User: The target is an archaeal DUF2299 domain-containing protein, and the binder is a nanobody.

Target sequence: MEDETVPQTTGEARERIKSWLTEERLLKETVEDERLSFHFACEYPVGSGRHMNVFQPKDHEDLIVIFSRIRLVDLHKNALAAMPQKEKERLIWQMRYDLLFRESSFEMEMKEGELEGFRFTRELYADGLNKNLFMDAIRENFKGELYVIWKFQEVFGEGQAARISGPPEPMYC

Starting nanobody: QLQLVESGGGLVQAGGSMRLSCAASRNVSYFEMGWHRQAPGKQRELVAKIELDFIDYADSVKGRFTISRDNTKNTVYLQMNSLKVEDTAVYYCAAGPPWEDDLYWGQGTQVTVSS

Computed backbone of the complex, before any changes:
């Protein structure tokens, strides 16, 4: 029974977030980095092999960042590179617009002008943060990854946009 | 603070092989790690990087260089085969979390390939 309007200190937010991640069985490791107040390496969905990171920069005591990354498999990278340029540009712009209004921010990773993957970031402020808001942000970040997986399956067939260690968990619970 | 220490550089004849190592002072299994190089008069360039199971190489070294890591030793390796004179450079180990552009860097090790 937390008061959502009460400000949270760095130590208090860290302890609460660690507790929530542990309760949901998402926490894999606490990672040291002197530039961060804390860094939790996570797996989401549970058992999926998909990585998600939750951290706080030292110079932003009220900020919590959720970060995830998806990379294209070689099959899809090659298929995208073989597309006619106008068709490729149209697809990339479609994906930009599909992602534009989501809560998580995205960035396309490029190597020598070719798309390599996507980064998804959600920024939360500790003031008013509760488990419901936190878990919603986790799920929203994952939906960005799922969008990429499904978009590439739609366009190129059963190739995979990224490899994971195990089958993905359903995200619609 | 994270420290990265490179070793294994030196002089080698063209066509030869060399292995570079980079030991990290703590657990870096969740970091992206890689090798960059800087030839005289040129910009520093990515040679190879590894994050979890994902590996990427510069086109100029594909098929000749292999990056690998041993998480139990907090060490990343660069095996360089079929070396060419144009591979001559200072090789730097770099590491950092995937969201960070400001990486941790080693001091570099000189690789010189003679004709």

Where do they meet?

Advisor: The site lies mostly on the target's strands and an adjoining loop. It includes the charged loop residues E32, D33, E34 and R35, a largely aromatic patch of H39, F55 and F67, and the basic pair R69 and R71. Numbering runs sequentially along each chain, with no antibody scheme. All structures and binding effects described here are computed, not measured.

User: The first round makes Y57F in the binder's CDR2. What happens?

Advisor: The modelled interface is essentially unchanged, so the starting design remains the current lead. Binder residue 57 hydrogen-bonds to target K111 through its backbone, which either residue can supply. That is probably why the hydroxyl matters little.

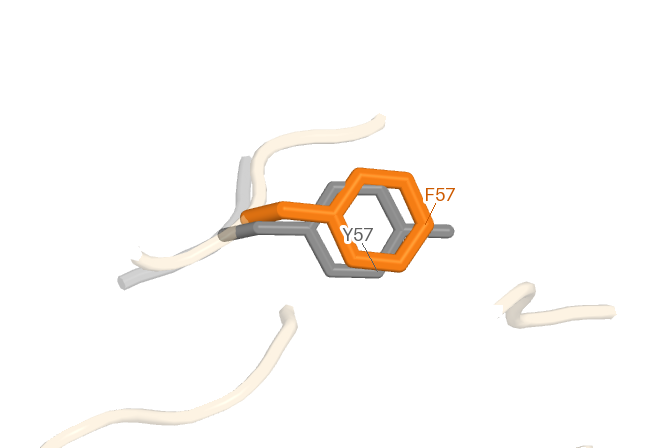
Y57F is shown with the old side chain gray and the new one orange; target residues, blue in close-ups, are too distant to appear here. Dashes in these pictures mark polar contacts in a single prediction; some don't hold up in repeat predictions, and the text doesn't count them.

User: What about F54Y, also in CDR2?

Advisor: This is a predicted gain, and it becomes the current lead. Both rings rest against target R71, as aromatic rings often do with arginine. The added hydroxyl makes no evident hydrogen bond, but binder E51 now packs against target R69, and binder K49 no longer sits near that arginine's like charge. The benefit may therefore be indirect.

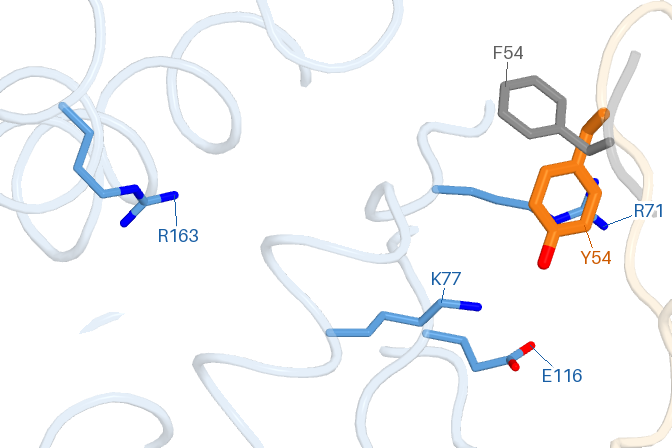
F54Y is shown with target R71, K77, E116 and R163.

User: How do Y30K in CDR1 and E51Q in CDR2 fare together?

Advisor: The modelled interface deteriorates sharply, and the nanobody can no longer be placed reliably. Binder Y30 had covered target E29, V31 and A41, while binder E51 formed salt bridges with target R69 and R71. Losing either the ring or the negative charge could be responsible.

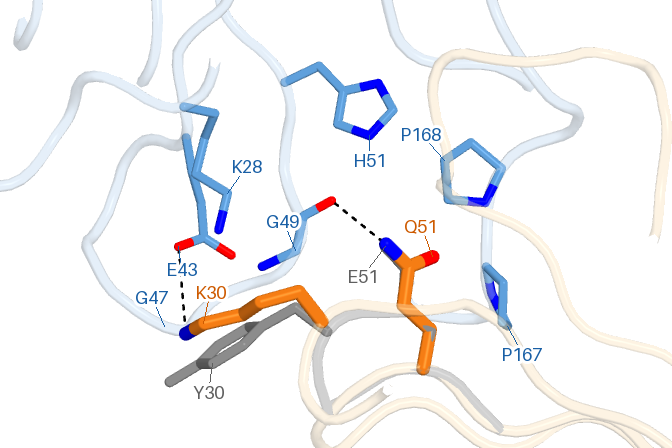
Y30K and E51Q are shown with the old binder laid onto the new pose, near target residues including K28, E43 and H51.

User: And R26G in CDR1 with E51A?

Advisor: Another large predicted loss, with no dependable binding pose. Glycine removes the side chain that paired with target E34, and alanine removes the acid facing target R69 and R71. Both rounds that neutralize binder E51 fare badly, suggesting that its charge matters, though neither tests it alone.

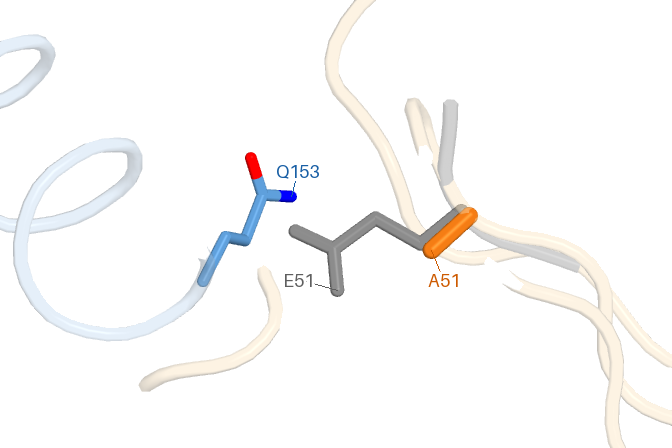
E51A is shown near target Q153, with the old binder laid onto the new pose.

User: What does R26H with Y54D do?

Advisor: The modelled interface holds about level, and neither mutation is kept. Histidine rests against target E32 but lacks arginine's salt bridge to target E34. Aspartate stays against target R71 and adds a salt bridge to it, while binder E51 loses its packing against target R69. A gain at one position may offset a loss at the other.

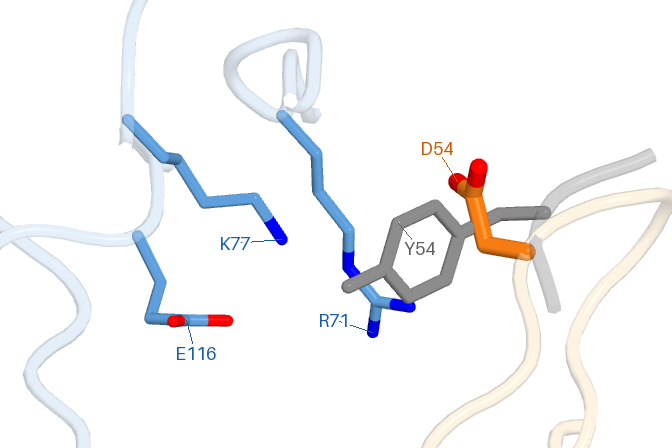
Y54D is shown with target R71, K77 and E116.

User: Next is Y30F, with P97L in CDR3.

Advisor: The modelled interface improves, and both mutations join Y54 in the current lead. Phenylalanine covers target E29, V31 and A41 just as tyrosine did, so this packing seems not to need the hydroxyl. Binder P97 had no consistent contact, whereas leucine reaches target D33. Binder E100 also settles against target R35, although binder E51 packs less against target R69. The added contacts plausibly help, but neither mutation can take the credit alone.

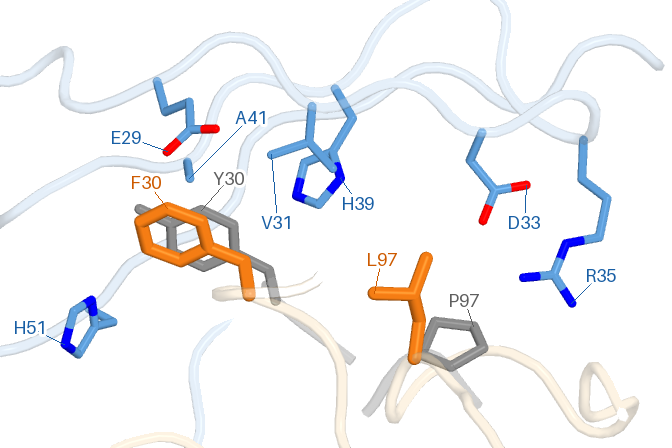
Y30F and P97L are shown with target residues including E29, V31, D33, R35 and A41.

User: What happens with Y54S?

Advisor: It brings a large predicted loss, and the pose becomes uncertain. Tyrosine lay against target R71, as phenylalanine and aspartate also did. Serine offers neither a broad ring nor a negative charge, which suggests that this position needs one of those ways to engage the arginine.

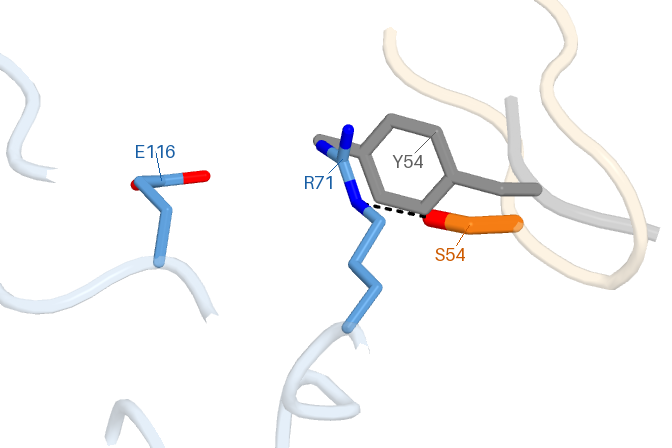
Y54S is shown with target R71 and E116.

User: How about E100D in CDR3?

Advisor: The modelled interface deteriorates greatly. Glutamate packed against target R35; the shorter aspartate forms a salt bridge with it but also lies near the like charge of target D33. The pose shifts, breaking the contacts of binder R26, F30 and L97 with target E34, V31 and D33, respectively. Binder F30 now meets target K28 and H51, and binder N27 packs against target E29, apparently without compensating. A new salt bridge can evidently come with a poorer overall fit.

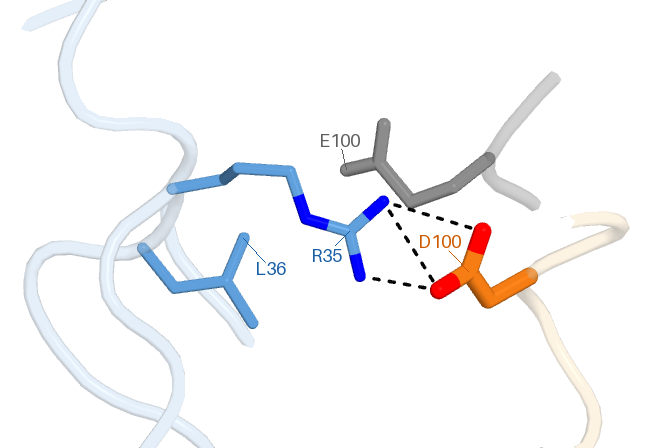
E100D is shown with target R35 and L36.

User: What if the binder takes E32P in CDR1 and E100Q?

Advisor: The predicted loss is severe, leaving no trustworthy pose. Binder E32 had formed salt bridges with target R69 and R71, and binder E100 lay against target R35. Both mutations remove an acid facing arginine, and proline may also distort the backbone. This round cannot separate those effects.

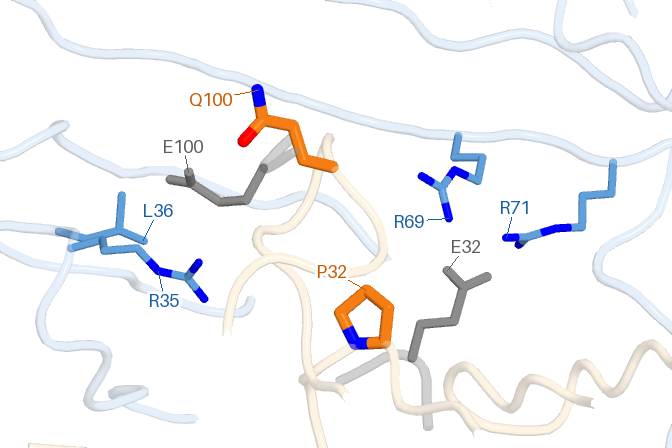
Binder E32P and E100Q are shown with target R35, L36, R69 and R71.

User: And P98F with W99Y, neighbors in CDR3?

Advisor: Here too the modelled interface deteriorates badly, and its geometry is unresolved. Binder P98 had fitted against target F67 and R69, with its backbone hydrogen-bonded to target R119. Binder W99 spanned target H39, N53, F55 and F67. Replacing the rigid proline may reshape the loop, while the smaller tyrosine may fill the patch less well.

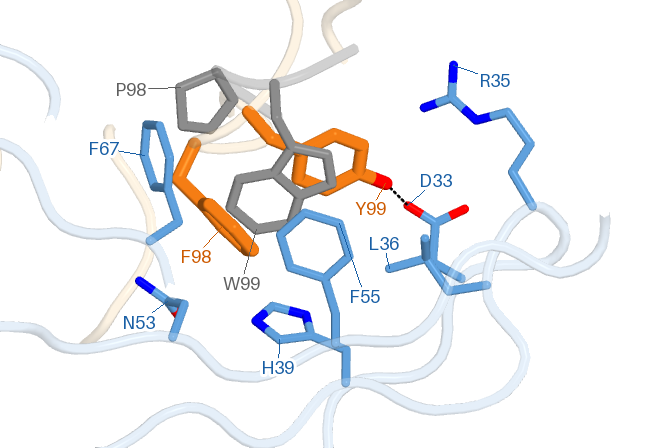
P98F and W99Y are shown with target residues including H39, N53, F55 and F67.

User: The next round pairs R26H with L52N in CDR2.

Advisor: That gives a predicted loss. Binder R26 had packed against target E32, hydrogen-bonded to its backbone and paired with target E34; histidine only grazes that E32. Asparagine keeps leucine's contact with target H51, while binder F30 trades target V31 for H51. The missing arginine contacts are a plausible cause, this time without a new salt bridge at position 54, but L52N may contribute.

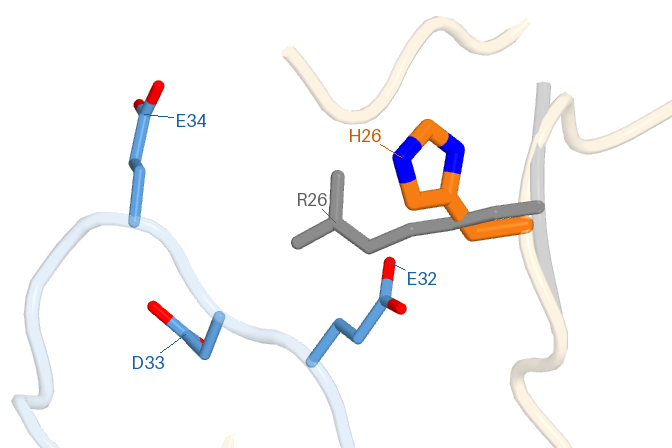
R26H is shown with target E32, D33 and E34.

User: What comes of F30L with W99Y?

Advisor: A large predicted loss. Leucine retains target E29 but loses V31 and A41, which the ring covered. Tyrosine keeps tryptophan's partners, reaches target L36 and hydrogen-bonds to target H39. Binder L97 also meets H39, while binder E100 comes near the like charge of target D33. Reduced packing at position 30 and this repulsion may explain the result, though tyrosine could also fit less well despite its contacts.

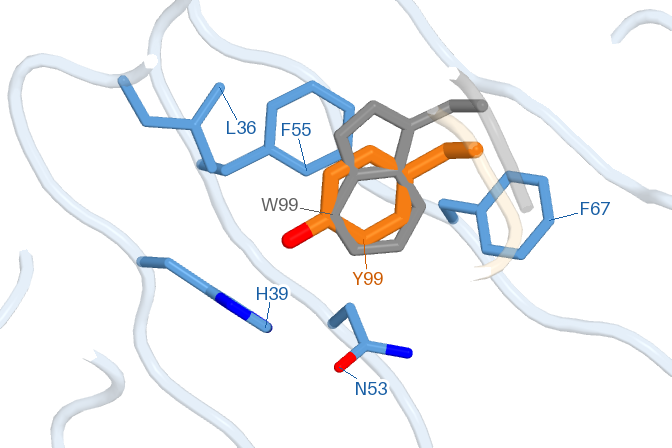
W99Y is shown with target L36, H39, N53, F55 and F67.

User: How does R26Y do on its own?

Advisor: The modelled interface deteriorates. Tyrosine still lies against target E32 but loses the hydrogen bond to its backbone, and the salt bridge to target E34 becomes a hydrogen bond. A flexible, positively charged side chain seems to suit this acidic loop better than a neutral ring.

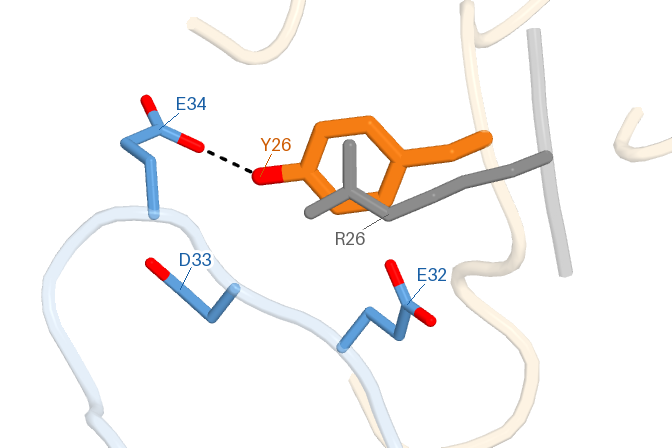
R26Y is shown with target E32, D33 and E34.

User: What about F30H with L97G?

Advisor: The result is a steep predicted loss, with a different pose. Histidine touches target V31 and H39, giving up E29 and A41. Glycine loses leucine's packing against target D33, and its backbone instead hydrogen-bonds to target R69 and R71. A more polar ring and a looser CDR3 may undermine the earlier arrangement.

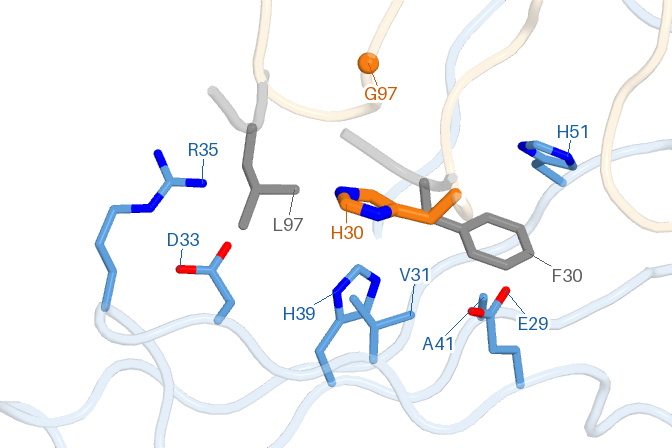
F30H and L97G are shown with target residues including E29, V31, D33, H39 and A41.

User: And D56E in CDR2 with D102R in CDR3?

Advisor: The modelled interface deteriorates drastically, and no convincing placement emerges. Binder D56 had a salt bridge with target K111, and the backbone of binder D102 hydrogen-bonded to target R35. Glutamate keeps the charge but changes its reach, while arginine brings positive charge toward R35. Either could be disruptive, and the current lead still carries only Y30F, F54Y and P97L.

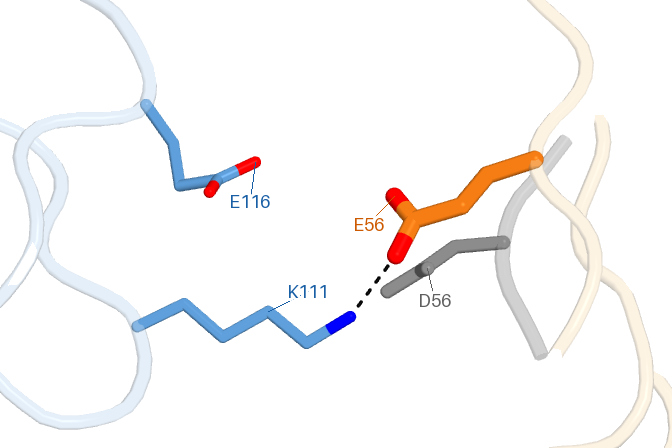
D56E is shown with target K111 and E116.

User: What do F31Y in CDR1 and L52H do?

Advisor: The modelled interface improves greatly, making this the current lead. Phenylalanine only brushed target V31, E32 and D33. Tyrosine packs against V31 and hydrogen-bonds to D33 and the backbone of target E32. Histidine preserves leucine's contact with target H51, and binder Y104 gains packing against target D33. The new hydrogen bonds are the likeliest explanation, although F31Y is not tested alone.

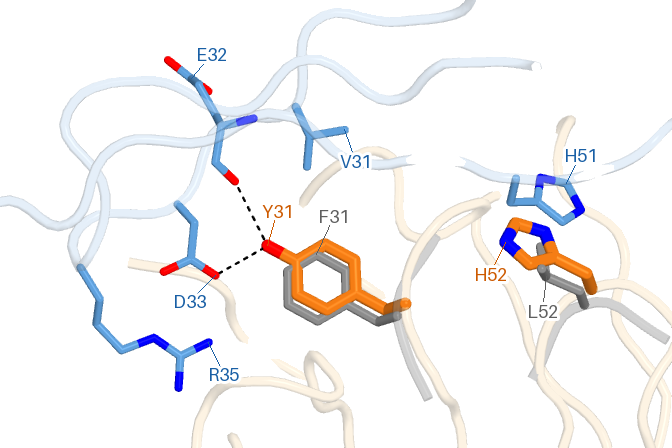
F31Y and L52H are shown with target V31, E32, D33, R35 and H51.

User: Which design comes out best overall?

Advisor: The one carrying Y30F, F31Y, L52H, F54Y and P97L. Its interface is confidently modelled and shows a large predicted gain over the start.

Final nanobody: QLQLVESGGGLVQAGGSMRLSCAASRNVSFYEMGWHRQAPGKQRELVAKIEHDYIDYADSVKGRFTISRDNTKNTVYLQMNSLKVEDTAVYYCAAGLPWEDDLYWGQGTQVTVSS

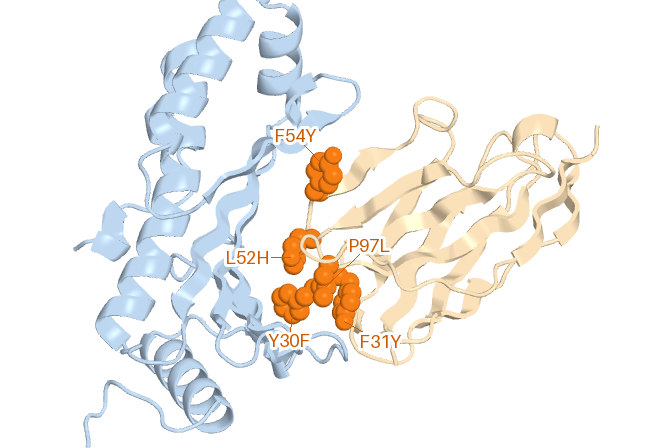
The final complex is shown with the target pale blue, the binder pale orange and the side chains that differ from the start as orange spheres.

User: So what does this target want from a binder?

Advisor: The predictions favor matching charges around well-packed rings. In CDR1, that means arginine at 26 for the target's acidic loop, a phenyl ring at 30 over target V31 and A41, and a hydrogen-bonding tyrosine at 31. Acids at binder positions 32 and 51 face target R69 and R71, and binder D56 pairs with target K111. Tyrosine is favored at binder position 54, with aspartate a possible alternative, and histidine fits at 52.

In CDR3, the favored design sets L97 against target D33, P98 and W99 on the aromatic patch, and E100, D102 and Y104 along target R35 and its loop.

The predictions argue most directly against serine at binder position 54, aspartate at 100 and tyrosine at 26. Paired mutations also caution against neutralizing the interface acids, replacing the ring at 30 with a smaller or charged side chain, and disturbing L97, P98 or W99, though each mutation's share in those losses remains uncertain.